# Designing a minibinder for a winged helix-turn-helix domain

An arginine sits on a helix of the target, sharing the binding site with a threonine and a tyrosine from the strands. The target is a winged helix-turn-helix domain-containing protein from Sphingomonadaceae, and the binder is a helical miniprotein of 92 residues. All structures and effects on binding here are computed, not measured.

Target sequence: MFGPFSLQPERQLLLHGTKPVRIGGRALDILTVLVSRAGEVVRKRELMELVWRDLTVEECNLKVNIAALRKTLGDQPIEPRYIATIVGRGYRFVSPVHIRSVLR

Starting binder: GLSRKELYKKYLKEFEKIYQKYYKKAQKKLIKKMAKEFYKKGFLKAKTNEEAIELLDEYVNFFIVENADEKTALKISKEMEKFEKKLKKLLQ

Modelled complex:
């Protein structure tokens, strides 16, 4: 849980408050990786390998999905609340995360 | 090499050209507004031209997704990626 959102990766579900949020599967997978490693920089290549495992995709696929994720969260790239671009390295989830079932 | 201002202008000119293949007139004002805001808040903070391109690319993709449907957004982003690769070679 972070901000007004609840992420349930096993159900492929993102909630805003109690309401399901429409989000693409790839964008949800990206969010799941970033939230699971909150505070850590995740490199672009690693994200692409984790999300598109058996596929060779162009970096534009990652970039469009990051942008879509930011739009869904009400975020933006310059003064991010949730997803920061770490120039030359990758992305970092920067909002506090509370794990509903297991805190540690 | 390119100055930071010339890099900015070259990148945004190509973006406007590519974007207008899909969306005419109504988006030109939005692109100009985006360009001014991004220049002040983001682009000037980059330490290298390569970092500046990365920041430009992040903001441009955000604009694309905000203002285009998913299928068209990916097409535009793919064309910009080809240009970005050429631009990065020129900076080497």

Each mutant is made from the baseline, the best design so far. Residues belong to the binder unless marked as the target's.

## Mutant 1

Phe62 lies against target Arg70, Asp75, Gln76 and Pro77, while Ala73 grazes target Val64. What do Phe62 to Met and Ala73 to Thr mean for target engagement?

Probably no change, by prediction, so the starting design stays. Met62 trades target Asp75 and Gln76 for target Ala67 and Lys71, and Thr73 meets target Val64. An aromatic ring seems optional at position 62.

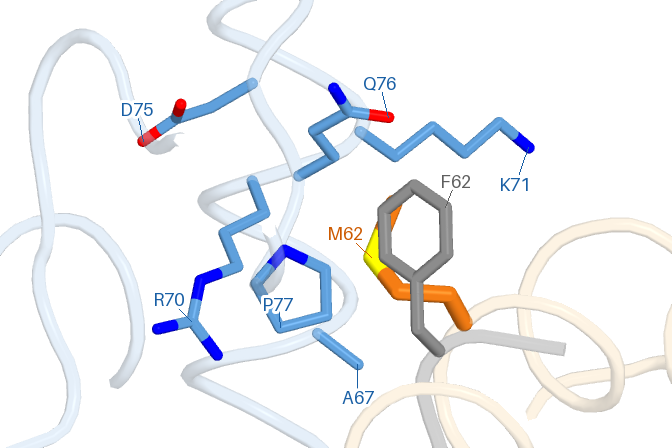
Phe62 to Met near target Arg70, Lys71 and Pro77, with the old side chain gray, the new one orange and target residues blue. Only one of the repeated predictions is pictured each time, with dashes for its possible hydrogen bonds; some don't hold up in repeat predictions, and the text doesn't count them.

## Mutant 2

Ala73 and Ser77 both brush target Val64, and Ser77 also skims target Cys60. Do Ala73 to Gly and Ser77 to Asp undermine what the baseline does well?

Yes, predicted binding is far worse. Gly73 makes no lasting contact, Asp77 gains none, and Val65 leaves target Val64. Glycine may weaken helix 4, and aspartate may be costly beside a nonpolar patch.

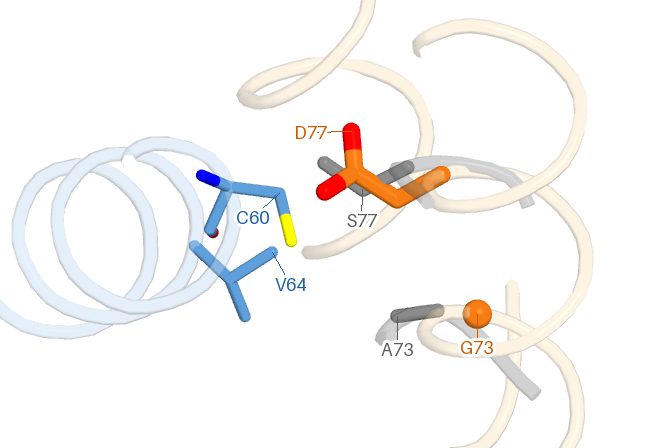
Ser77 to Asp and Ala73 to Gly, with target Cys60 and Val64.

## Mutant 3

Glu66 hardly reaches target Lys71, while Lys78 pairs with target Glu58 and touches target Cys60. Would Glu66 to Asp and Lys78 to Arg tighten or loosen the grip?

Neither is expected, and the baseline stands. Asp66 forms a salt bridge with target Lys71, and Arg78 keeps the lysine's partners. Both edits preserve charge, which may be why little changes.

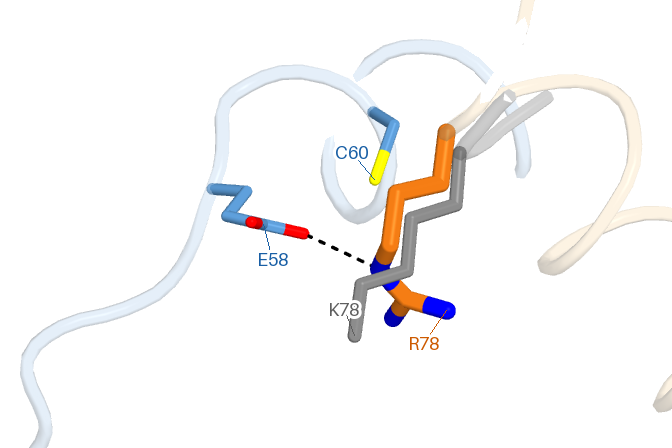
Lys78 to Arg, with target Glu58 and Cys60.

## Mutant 4

Leu12 has no lasting target contact, and Glu84 forms a salt bridge with target Lys63. Were the binder to carry Leu12 to Met and Glu84 to Leu, how would it fare?

Better, by prediction, and both edits enter the baseline. Met12 stays off the interface, and Leu84 only grazes target Lys63. That salt bridge appears dispensable, but the contacts do not explain the gain.

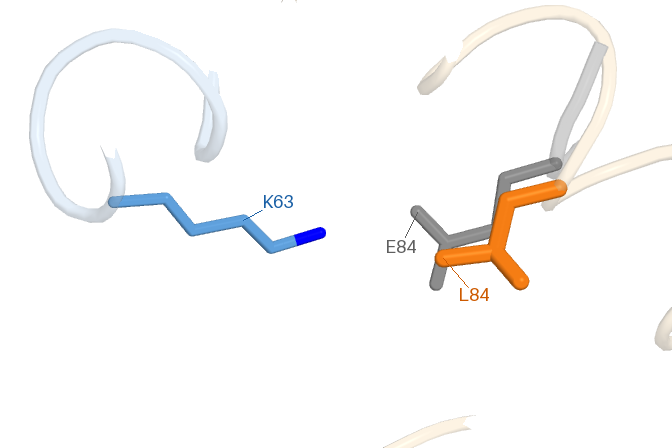
Glu84 to Leu, with target Lys63.

## Mutant 5

The binder's Glu58 forms a salt bridge with target Arg70 and hydrogen bonds with target Thr85 and Tyr91. Leu74 rests on target Cys60, Asn61 and Val64. How do Glu58 to Lys and Leu74 to Met affect engagement?

Predicted engagement is far weaker. Met74 keeps the same partners, but Lys58 loses the glutamate's bonds and turns to target Pro77. Placing a positive charge beside target Arg70 is the likelier cause.

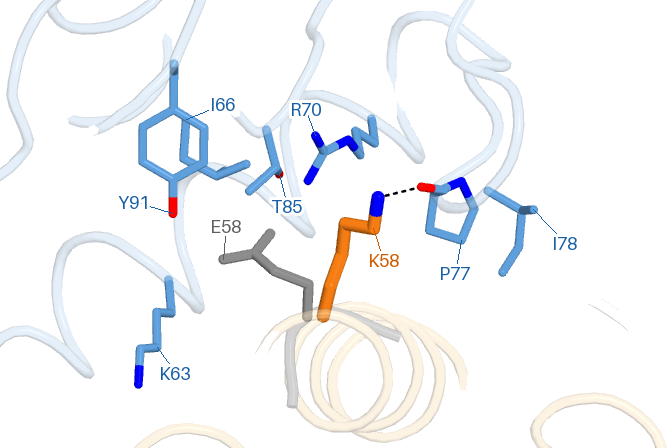
Glu58 to Lys, with target Arg70, Pro77, Thr85 and Tyr91.

## Mutant 6

Glu51 and Leu55 touch target Val87, Val65 covers target Val64, Ala67 and Ala68, and Leu74 meets target Cys60, Asn61 and Val64. Do Glu51 to Ser, Leu55 to Thr, Val65 to Pro and Leu74 to Met undermine the baseline?

Yes, the computed loss is large. Ser51 and Met74 retain their partners, but Thr55 and Pro65 make only glancing contact. Lost nonpolar packing and a proline distorting helix 3 could both contribute.

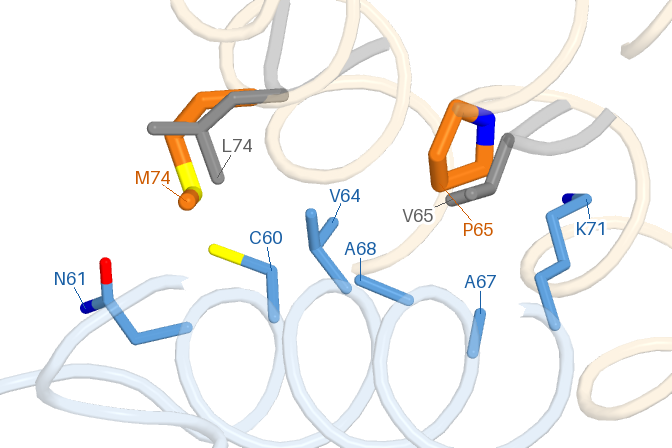
Leu74 to Met and Val65 to Pro, with target Cys60, Val64, Ala67 and Ala68.

## Mutant 7

Tyr23, Ala35 and Gly42 make no lasting target contact, and Lys78 now touches only target Cys60. Would Tyr23 to Asp, Ala35 to Gly, Gly42 to His and Lys78 to Arg tighten or loosen the grip?

They are predicted to tighten it, and all four carry forward. His42 reaches target Ile78, and Arg78 forms a salt bridge with target Glu58. Either may help, though Arg78 brings no evident gain in mutant 3 and no edit is tested alone.

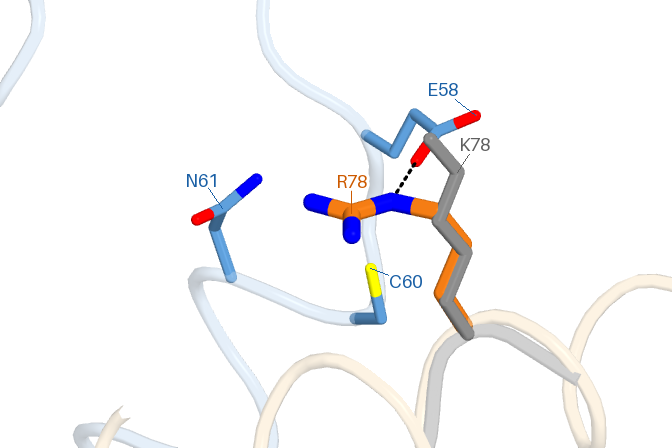
Lys78 to Arg, with target Glu58, Cys60 and Asn61.

## Mutant 8

Glu54 pairs with target Lys44, bonds to the backbone of target Gly88 and, like Leu55, touches target Val87. Asp57 pairs with target Lys63, and Arg78 with target Glu58. How would a binder with Glu54 to Arg, Leu55 to Phe, Asp57 to Glu and Arg78 to Tyr fare?

It is expected to bind worse than the baseline. Glu57 keeps its salt bridge, but those at 54 and 78 vanish, and Phe55 scarcely meets target Val87. Arg54 bonds to target Tyr91 while the binder's Glu58 loses that bond, suggesting competition.

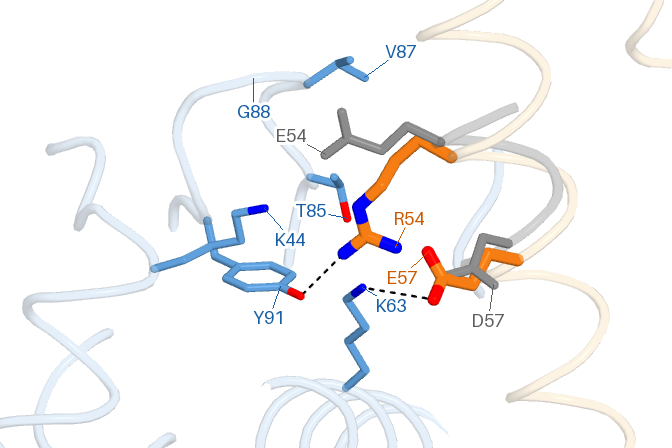
Glu54 to Arg and Asp57 to Glu, with target Lys44, Lys63, Val87 and Tyr91.

## Mutant 9

His42 touches target Ile78, and Glu54 engages target Lys44, Val87 and Gly88. Glu66 grazes target Lys71, and Leu74 meets target Cys60 and Asn61. What follows from His42 to Ser, Glu54 to Arg, Glu66 to Gln and Leu74 to Lys?

Weaker engagement is predicted. Gln66 settles against target Lys71, but Ser42 hardly reaches target Ile78, Arg54 retains only target Val87, and Lys74 shifts to target Val64. Several small losses may add up.

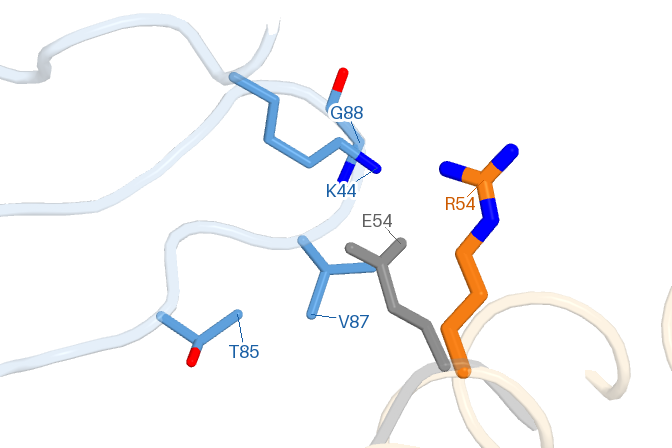
Glu54 to Arg, with target Lys44, Val87 and Gly88.

## Mutant 10

The binder's Glu58 bonds to target Arg70, Thr85 and Tyr91, and Glu81 to the backbone of target Glu59 and Cys60. Do Glu58 to Lys and Glu81 to Arg undermine the baseline?

Yes, predicted binding falls sharply. The binder cannot be placed reliably, so its contacts are unknown. Repulsion from target Arg70 is plausible, as in mutant 5.

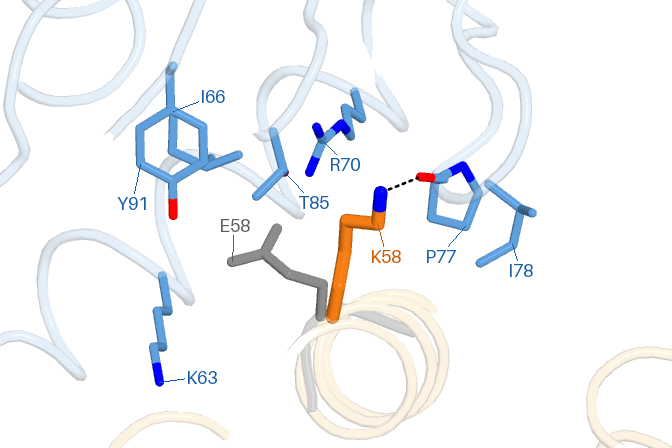
Glu58 to Lys, with target Arg70, Thr85 and Tyr91.

## Mutant 11

Phe38 leans on target Ile78, while Arg78 pairs with target Glu58 and touches target Cys60. Would Phe38 to Gln and Arg78 to Tyr tighten or loosen the grip?

Likely neither, as modelled, so the baseline stays. Both new side chains keep the old neighbors. Lys85 takes over the salt bridge to target Glu58, perhaps compensating for the missing arginine.

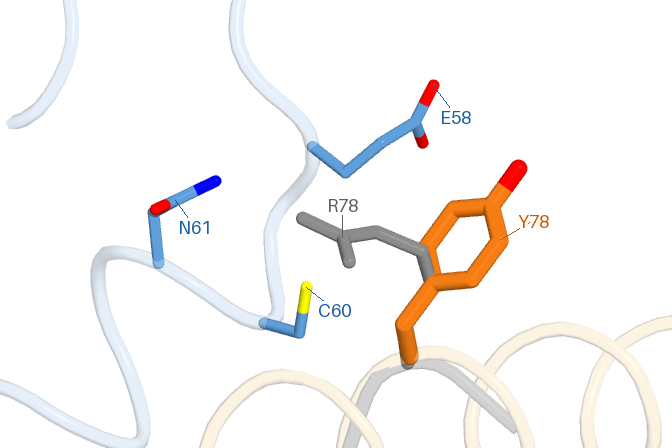
Arg78 to Tyr, with target Glu58 and Cys60.

## Mutant 12

Glu51 touches target Val87, and Phe62 spans target Ala67, Arg70, Lys71, Gln76 and Pro77. Glu66 skims target Lys71, and Ser77 skims target Cys60 and Val64. How would the binder fare with Glu51 to Met, Phe62 to Ile, Glu66 to Trp and Ser77 to Phe?

Far worse, by prediction. Trp66 and Phe77 add packing and Met51 keeps its partner, but Ile62 covers less, and hydrogen bonds to target Gly88 and Tyr91 disappear. The added bulk may push helix 3 out of position.

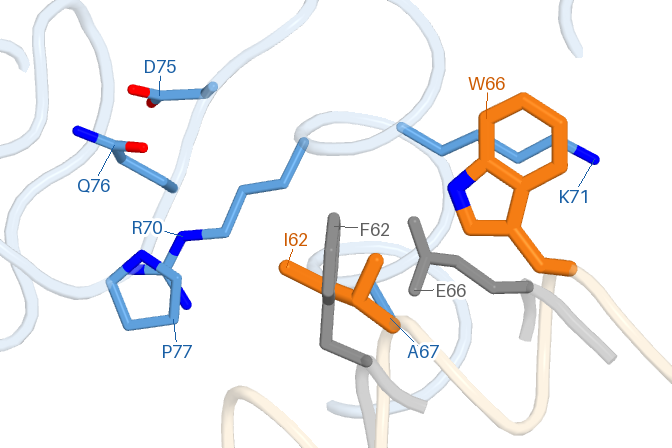
Phe62 to Ile and Glu66 to Trp, with target Ala67, Arg70, Lys71 and Pro77.

## Mutant 13

Glu51 and Glu54 both touch target Val87, and Glu54 also bonds to target Lys44 and Gly88. What do Glu51 to Asp and Glu54 to Leu do to engagement?

Computed engagement is about the same, and neither edit is kept. Both residues still touch target Val87, and Leu55 gains target Ile78. The polar bonds of Glu54 seem replaceable, perhaps by nonpolar packing.

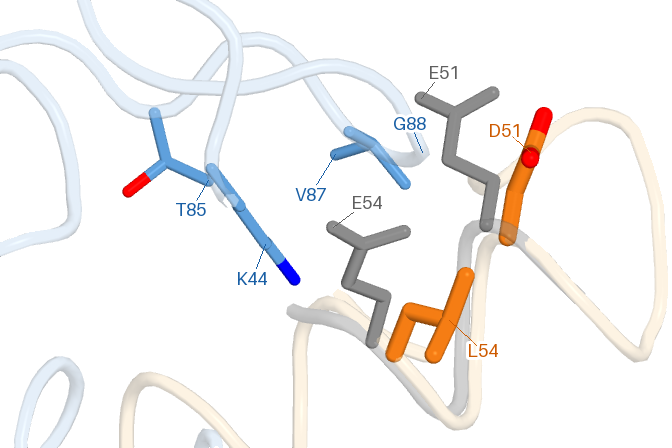
Glu54 to Leu and Glu51 to Asp, with target Lys44, Val87 and Gly88.

## Mutant 14

Glu54 engages target Lys44, Val87 and Gly88, and Tyr59 touches target Ile78. Val65 covers target Val64, Ala67 and Ala68, and Arg78 pairs with target Glu58. Do Glu54 to Pro, Tyr59 to His, Val65 to Ala and Arg78 to Leu undermine the baseline?

Yes, the predicted drop is steep. Both salt bridges go, His59 and Ala65 pack less, and the binder's Glu58 loses its bond to target Tyr91. Proline may also disturb helix 3.

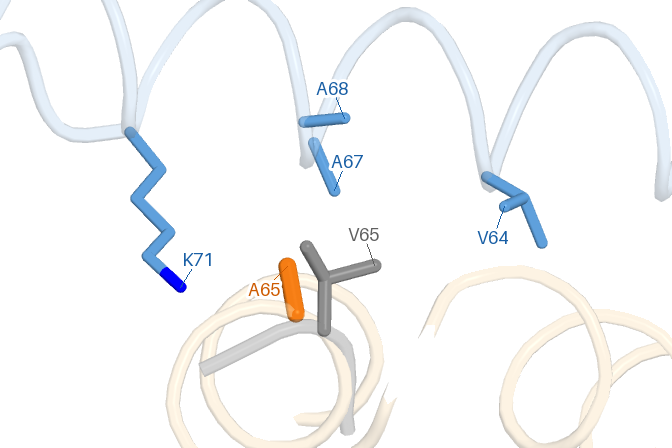
Val65 to Ala, with target Val64, Ala67, Ala68 and Lys71.

## Mutant 15

The binder's Glu58 links target Arg70, Thr85 and Tyr91, while Leu74 rests on target Cys60 and Asn61. Would Glu58 to Phe and Leu74 to Met tighten or loosen the grip?

They greatly loosen the modelled grip. Met74 moves from target Cys60 to target Val64. Phe58 lies against target Thr85 and Tyr91 without any polar bond, suggesting that packing cannot replace the carboxylate.

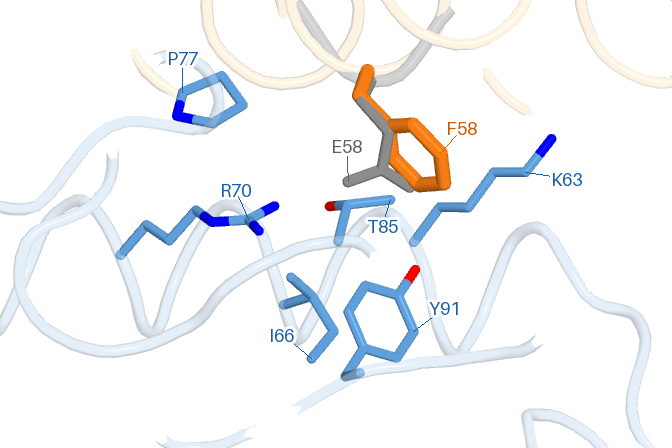
Glu58 to Phe, with target Arg70, Thr85 and Tyr91.

## Mutant 16

Phe62 contacts target Ala67, Arg70, Lys71, Gln76 and Pro77, and Glu81 bonds to the backbone of target Glu59 and Cys60. Were the binder to carry Phe62 to Leu and Glu81 to Thr, how would it fare?

It is predicted to bind better, and both edits are kept. Leu62 retains target Arg70, Lys71 and Gln76, Thr81 hydrogen-bonds to target Lys63, and the binder's Glu58 and Tyr59 reach target Pro77. The smaller leucine may let helix 3 settle, and removing a negative charge near the target's glutamates may also help.

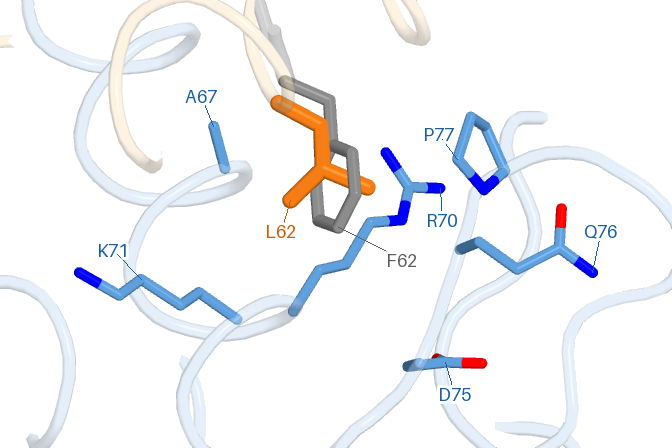
Phe62 to Leu, with target Arg70, Lys71, Gln76 and Pro77.

## Mutant 17

The binder's Glu58 bonds to target Arg70, Thr85 and Tyr91, Glu66 touches target Lys71, and Ala73 and Ser77 graze target Val64. What is the consequence of Glu58 to Met, Glu66 to Gln, Ala73 to Asp and Ser77 to Met?

Engagement is expected to weaken. Met77 gains packing against target Lys63 and Val64, while Gln66 and Asp73 make only light contact. Met58 touches target Pro77 and Thr85 but forms no polar bonds, a likely part of the loss.

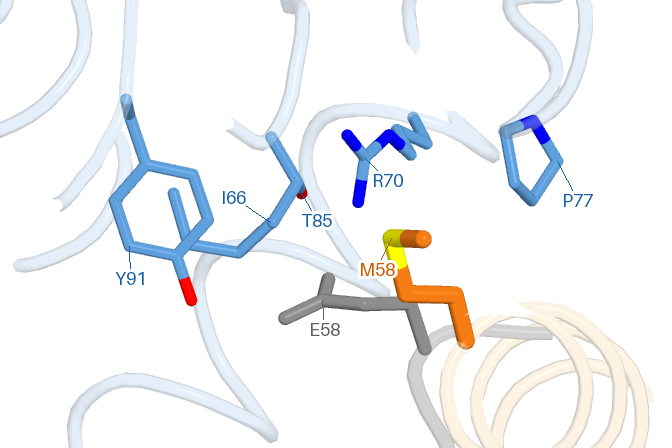
Glu58 to Met, with target Arg70, Pro77, Thr85 and Tyr91.

## Which design comes out best?

Mutant 16, which also carries the edits of mutants 4 and 7, is predicted to bind far better than the starting design, with a confidently modelled interface.

Final binder: GLSRKELYKKYMKEFEKIYQKYDKKAQKKLIKKMGKEFYKKHFLKAKTNEEAIELLDEYVNLFIVENADEKTALKISREMTKFLKKLKKLLQ

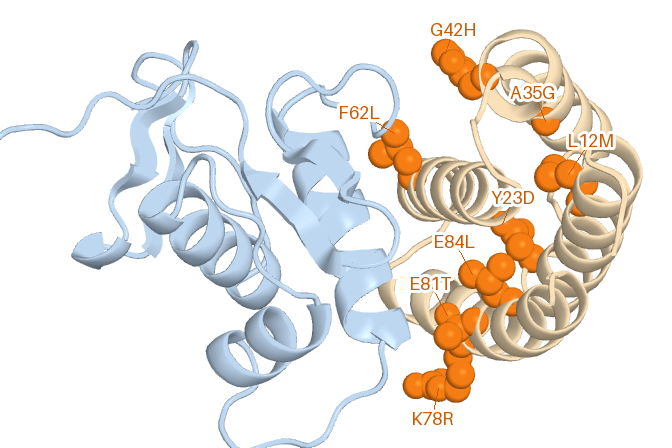
The final complex, with the target pale blue, the binder pale orange and side chains that differ from the start as orange spheres.

## What does this target want from a binder?

The predictions most clearly favor a glutamate at binder position 58, facing target Arg70, Thr85 and Tyr91. Every mutant replacing it fares worse, although each carries other edits too.

Around it they favor moderately sized nonpolar side chains: Leu55 on target Ile78 and Val87, Leu62 beside target Arg70, and Val65 and Leu74 around target Val64. The best design adds His42 against target Ile78, Arg78 paired with target Glu58, and neutral residues at 81 and 84. Positions 38, 51 and 78 appear tolerant, and 54 accepts leucine as well as glutamate.

Judging from combined edits, the predictions disfavor proline in helix 3, positive charge at 54 or 58, shrinking Val65, replacing Leu74, and acidic or bulky residues at 77.